Substitutions in a helical minibinder against an acylphosphatase-like domain

Target, an acylphosphatase-like domain-containing protein from Neoptera: MGVRELQLTSPLVSVEFEVFGYFEGAYFKRYCKEECNKLGVGGWVKTSARGTIIGKLEGPRTRVDQMISWLSYCGSPGSQIDQCRLYNHEYLRRPEFRSFSIRF

Starting binder: SRELEELERELEKIVKKVEKYDKIADKLIRLYNKLSRRAREHGSEEDRERAEIVERLIERVYDIQWEYQELYNEILKEYEELRRREEEEEEQ

The predicted pose of the binder on its target:
Amino acid sequence: MGVRELQLTSPLVSVEFEVFGYFEGAYFKRYCKEECNKLGVGGWVKTSARGTIIGKLEGPRTRVDQMISWLSYCGSPGSQIDQCRLYNHEYLRRPEFRSFSIRF
Amino acid sequence: SRELEELERELEKIVKKVEKYDKIADKLIRLYNKLSRRAREHGSEEDRERAEIVERLIERVYDIQWEYQELYNEILKEYEELRRREEEEEEQ
């Protein structure tokens, strides 16, 4: 049996974000975590000192792009999204992702 | 069997090719991340444009590996079927 298994990897990325808007009573961070869990996207989210929503997404490029769209245009019920800024976009070689967590 | 050995060699050739493209992807990813950081730190439009070119190359490398995966799967199916046939003949 001289047949090696082919070990193909998917394009993996990470990106940091800051979402500007109004989020009081909308449970934005919890909905964000739920959406990331559905898509298999890791990372973290928290409310910043200035009241924006900040965090990091890690995962397959197409899934991270879907989360970026959610953060930019959808959000939680009752939230108002003014702008989503992205920074520190990178490609990753490691296939493993931690879970997605809410930080305080 | 000679036929099985030929299919094993074809499968191994594909695995080695994918490994070569993995090494190319590693180099392109390091370059992309470097150019992206420089563009952000220095406001360099040239570094941003170069990072976009490198990103397209990364995408091409993954596309090529996907094509090899499809070929691998086809040959593996042939290999496993031939192996099963030869095992049945030996049992008779």

The site comprises the target's N-terminal loop (M1 to P11), R61 on a helix, and N88 to R93, where E90 and Y91 lie in a strand. The binder meets it with two helices. All structures, and all gains, losses and neutral effects reported here, are computed rather than measured. Each design adds substitutions to the reference, the best binder so far, initially the starting sequence.

Design 1. E12R/D22G replaces two helix 1 acids that pair with target R4 and R93, respectively. Compared with the reference, the binder shows a large predicted loss of affinity. No reliable pose emerges. Arginine may repel target R4, and glycine may destabilize the helix.

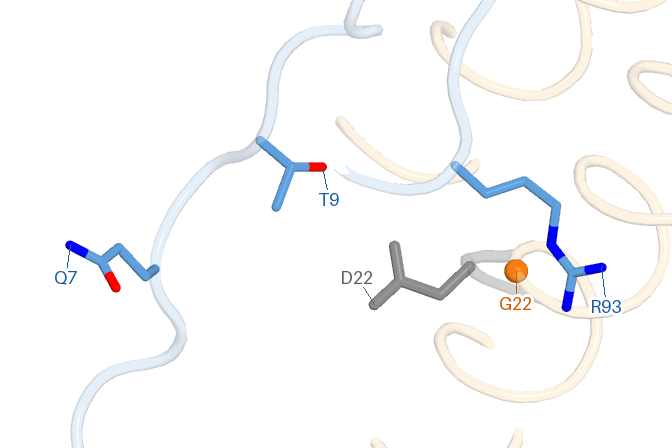
D22G near target Q7, T9 and R93, with the old side chain gray, the new orange and target residues blue. These views use one predicted model apiece and draw its polar contacts as dashes; a bond that most other predictions lack is treated as absent in the text.

Design 2. A25S/R37T alters helix 1, where A25 grazes target R93 and R37 pairs with target E90. The modelled hold is neither tighter nor looser. Neither new residue keeps a steady contact, and binder D22 also loses target R93, suggesting that both salt bridges are dispensable.

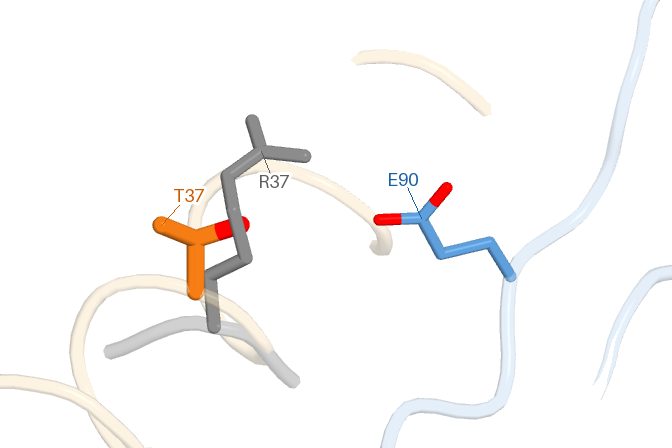
R37T beside target E90.

Design 3. E19F/Y62T removes a salt bridge to target R4 and a helix 2 tyrosine that lies against target S10 and P11 and hydrogen-bonds to R93. Carrying these, the binder is predicted to bind like the reference. F19 only brushes target R4, while T62 still meets P11, so a smaller side chain may suffice there.

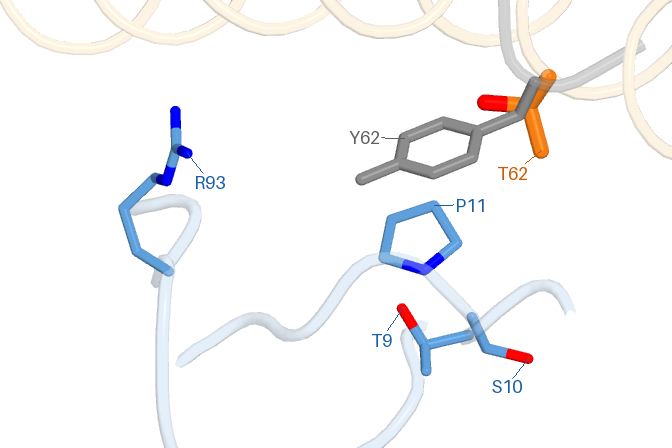
Y62T with target T9, S10, P11 and R93.

Design 4. K16A/Y72F changes a helix 1 lysine that skims target R4 and a helix 2 tyrosine that rests on target L6 and hydrogen-bonds to the R4 backbone. Predicted affinity falls below that of the reference. The binder cannot be placed reliably. Loss of the tyrosine hydroxyl is a plausible cause, though K16A may contribute.

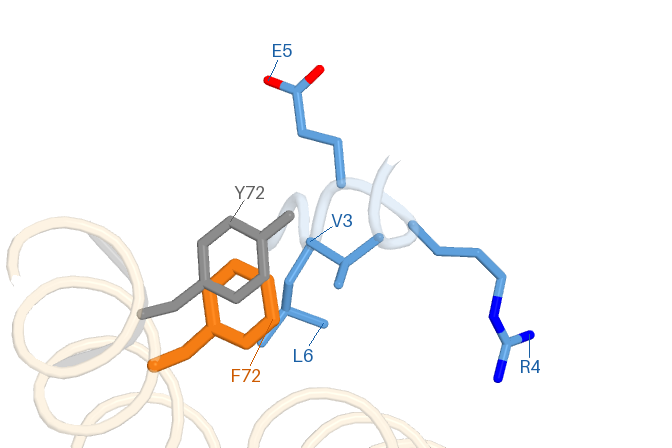
Y72F with target V3, R4, E5 and L6.

Design 5. E55D/Y79W alters helix 2, where E55 pairs with target R61 and both hydrogen-bonds to and lies against Y91, and Y79 covers target V3. The computed hold tightens, and this design becomes the reference. D55 keeps both polar contacts but not the packing, and binder D22 and D26 lose their bridges to target R93. The larger W79 ring may bury target V3 better, but the substitutions are not tested separately.

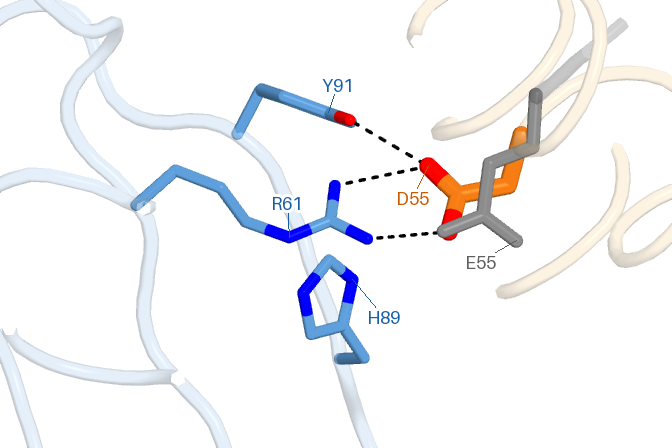
E55D with target R61, H89 and Y91.

Design 6. E8D/R40Q changes helix 1 residues that lightly touch target M1 and V3 (E8) and lie against target N88 (R40). The binder is expected to bind far worse than the reference. No dependable pose is found. Both replacements are shorter and may fall short of the target, but such modest contacts hardly explain so large a loss.

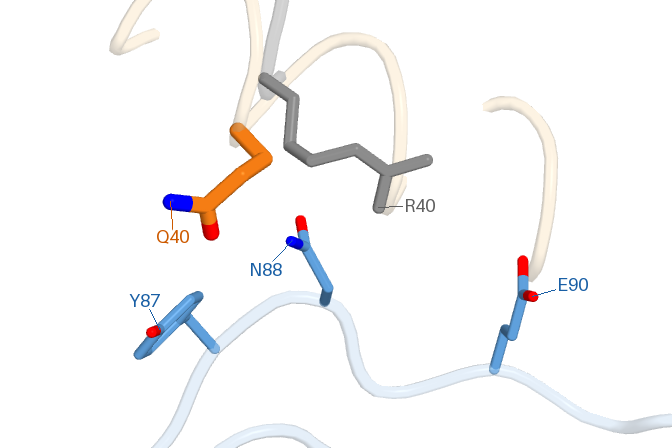
R40Q with target Y87, N88 and E90.

Design 7. E5R/Y62F reverses the charge of a helix 1 residue with no steady contact and removes the hydroxyl from the ring on target P11. Predicted affinity is essentially unchanged. Binder R5 stays clear of the target and F62 keeps P11, suggesting that nonpolar contact is enough at position 62 in this reference.

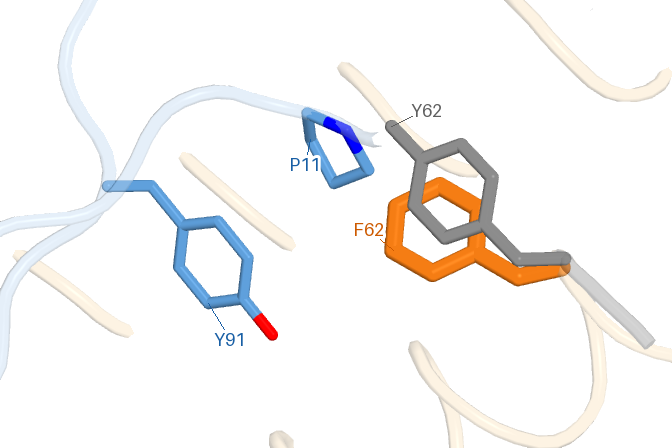
Y62F with target P11 and Y91.

Design 8. Y32R/D55R replaces two neighbors of target Y91: Y32, on helix 1, also contacts and hydrogen-bonds to target H89, while D55 pairs with target R61. The modelled hold is much looser, with no trustworthy pose. An aromatic contact is probably lost, and R55 would face a like charge in target R61.

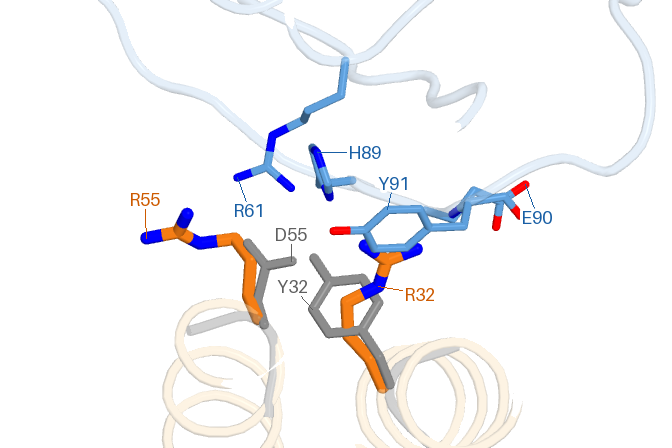
Y32R/D55R laid onto the earlier design's pose, with target R61, H89, E90 and Y91.

Design 9. L11E/Q65N alters a helix 1 leucine against target V3 and a helix 2 glutamine against target L8. The binder is predicted to bind far worse than the reference, and its placement is uncertain. A carboxylate beside valine is likely costly to bury, and asparagine may not reach target L8.

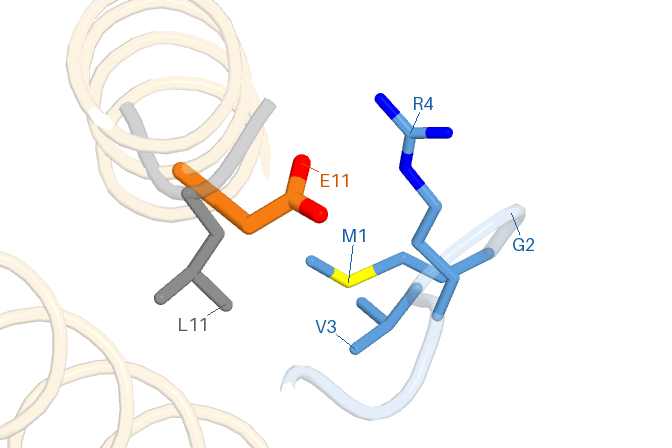
L11E with target M1, G2, V3 and R4.

Design 10. D55E/I58F/E59D reworks helix 2, where D55 contacts target R61 and Y91, I58 rests on Y91, and E59 lies against and pairs with R61. The binder shows a large predicted gain in affinity and becomes the reference. F58 touches both target P11 and Y91. E55 again lies against Y91 and keeps its hydrogen bond, leaving the R61 salt bridge to D59, and binder Y62 gains a hydrogen bond to the target T9 backbone. A ring spanning two target segments could explain the gain, although no substitution is isolated.

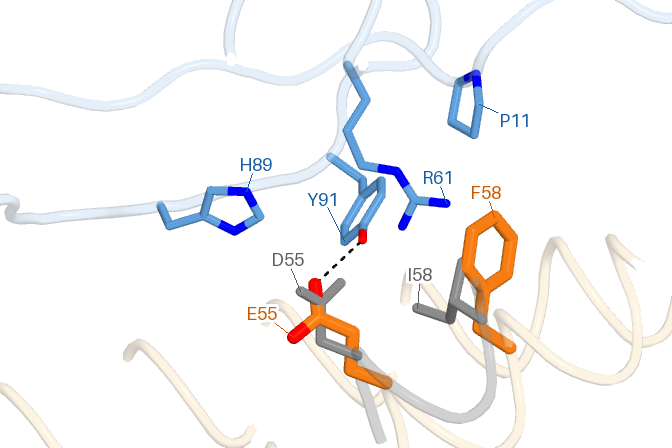
D55E and I58F with target P11, R61, H89 and Y91.

Design 11. V18I/Q69E changes a helix 1 valine on target L6 and a helix 2 glutamine that lies against target L6 and L8 and hydrogen-bonds to both backbones. The computed hold loosens greatly, and no reliable pose remains. Glutamate cannot donate a hydrogen bond as the amide can, and isoleucine may crowd target L6.

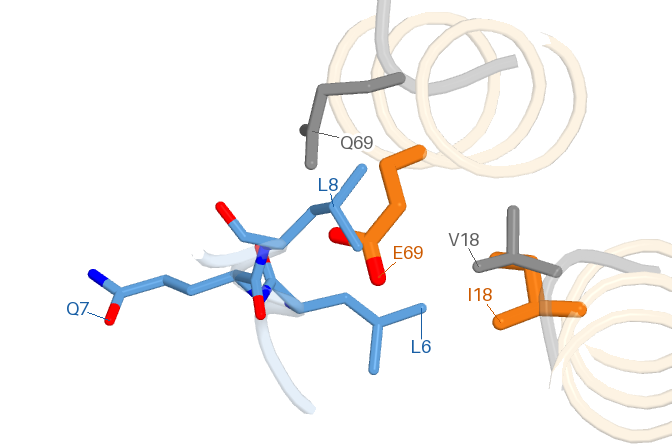
Q69E and V18I with target L6, Q7 and L8.

Design 12. L11F/E19D enlarges a residue on target V3 and shortens an acid paired with target R4. The binder is expected to bind worse than the reference. F11 reaches target M1 as well as V3, and D19 keeps its bridge, but binder W79 loses V3 and E12 loses R4. The added bulk may displace the target's N-terminus.

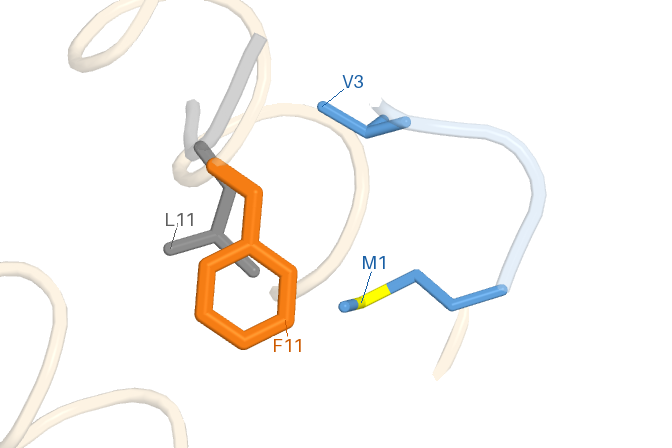
L11F with target M1 and V3.

Design 13. L11F/V18I enlarges the helix 1 residues on target V3 and L6. Predicted affinity drops sharply from the reference. Both contacts persist, but binder E8 loses target V3, Y72 loses target E5, and R40 loses a bridge to target E90. Each substitution has now appeared in two weaker designs, suggesting little spare room along this loop.

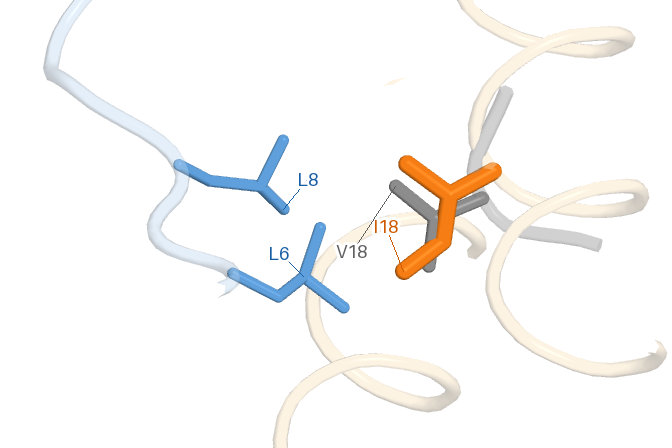
V18I with target L6 and L8.

Design 14. E5A/V15A trims helix 1 residues with only glancing contacts, binder E5 to target M1 and V15 to target R4 and L6. The modelled hold is looser. A5 makes no steady contact and A15 settles against target R4, while binder E8 and Y72 lose target V3 and E5, respectively. Since position 5 tolerates arginine in design 7, lost support from V15 is the likelier cause.

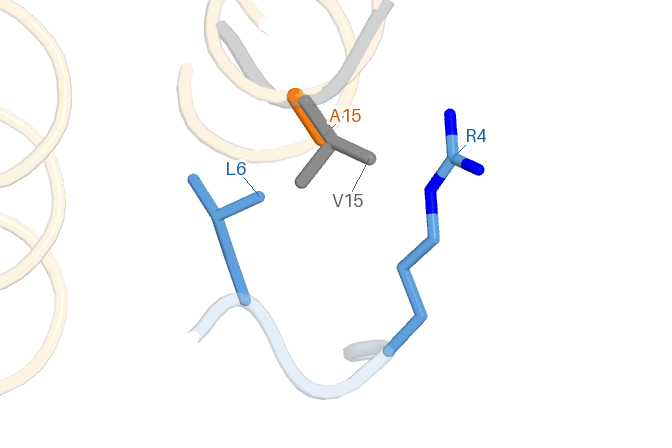
V15A with target R4 and L6.

Design 15. D26Q/W79M replaces a helix 1 acid, paired with target R93 in this reference, and the ring on target V3. The binder is predicted to bind far worse. Q26 merely brushes target T9 and R93, and M79 makes no steady contact. Binder L76 picks up target V3, but E8 and L11 lose it, and E12 loses R4. Design 5 improves without the D26 bridge, which points tentatively to the missing ring.

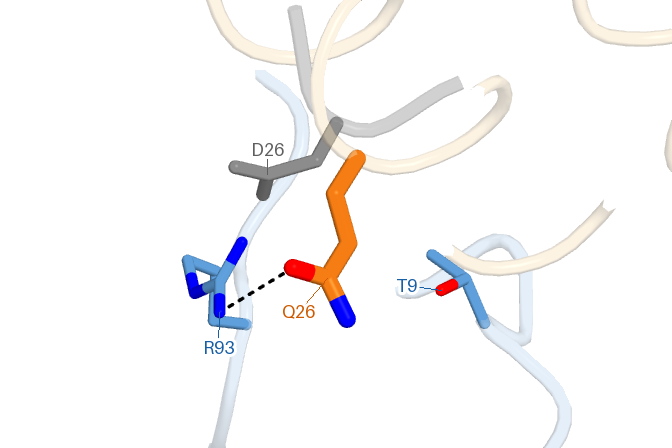
D26Q with target T9 and R93.

Design 16. E5K/V15A/Y32H changes the two glancing helix 1 residues and the tyrosine on target H89 and Y91. Compared with the reference, the binder shows a large predicted loss of affinity. K5 has no steady contact, A15 touches only lightly, and H32 keeps target Y91 but loses H89. The decline exceeds that of design 14, which shares V15A, suggesting a role for the Y32 contacts.

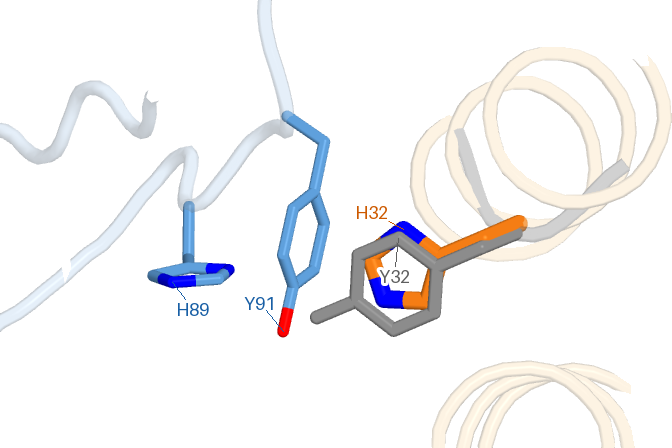
Y32H with target H89 and Y91.

Design 10 is the best overall, with a confidently modelled interface and predicted binding far stronger than at the start. It carries I58F/E59D/Y79W, with position 55 back to glutamate.

Final binder: SRELEELERELEKIVKKVEKYDKIADKLIRLYNKLSRRAREHGSEEDRERAEIVERLFDRVYDIQWEYQELYNEILKEWEELRRREEEEEEQ

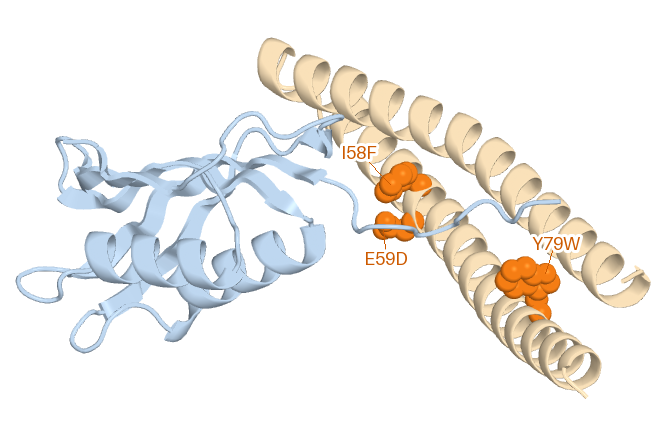
The final complex, with the target pale blue, the binder pale orange and side chains that differ from the start as orange spheres.

The predictions favor a binder that fits closely along the target's N-terminal loop and surrounds Y91, though the role of any single position is inferred from combined substitutions. Along the loop, they favor a large aromatic at binder position 79 over target V3, and aliphatic residues of the original size at 11, 15 and 18. Binder Y72 and Q69 supply a hydroxyl and an amide for the loop's exposed backbone. Around target Y91, the favored set is tyrosine at 32, which also reaches H89, phenylalanine at 58, which also reaches P11, and acids at 55 and 59, the latter paired with R61.

Binder positions 5, 25, 37 and 62 appear tolerant in the references where they give neutral results, as does 19 with phenylalanine. The predictions argue against positive charges facing target R4 or R61, acids at binder positions 11 or 69, extra bulk at 11 or 18, glycine within helix 1, and loss of the tyrosines at 32 and 72 or the ring at 79.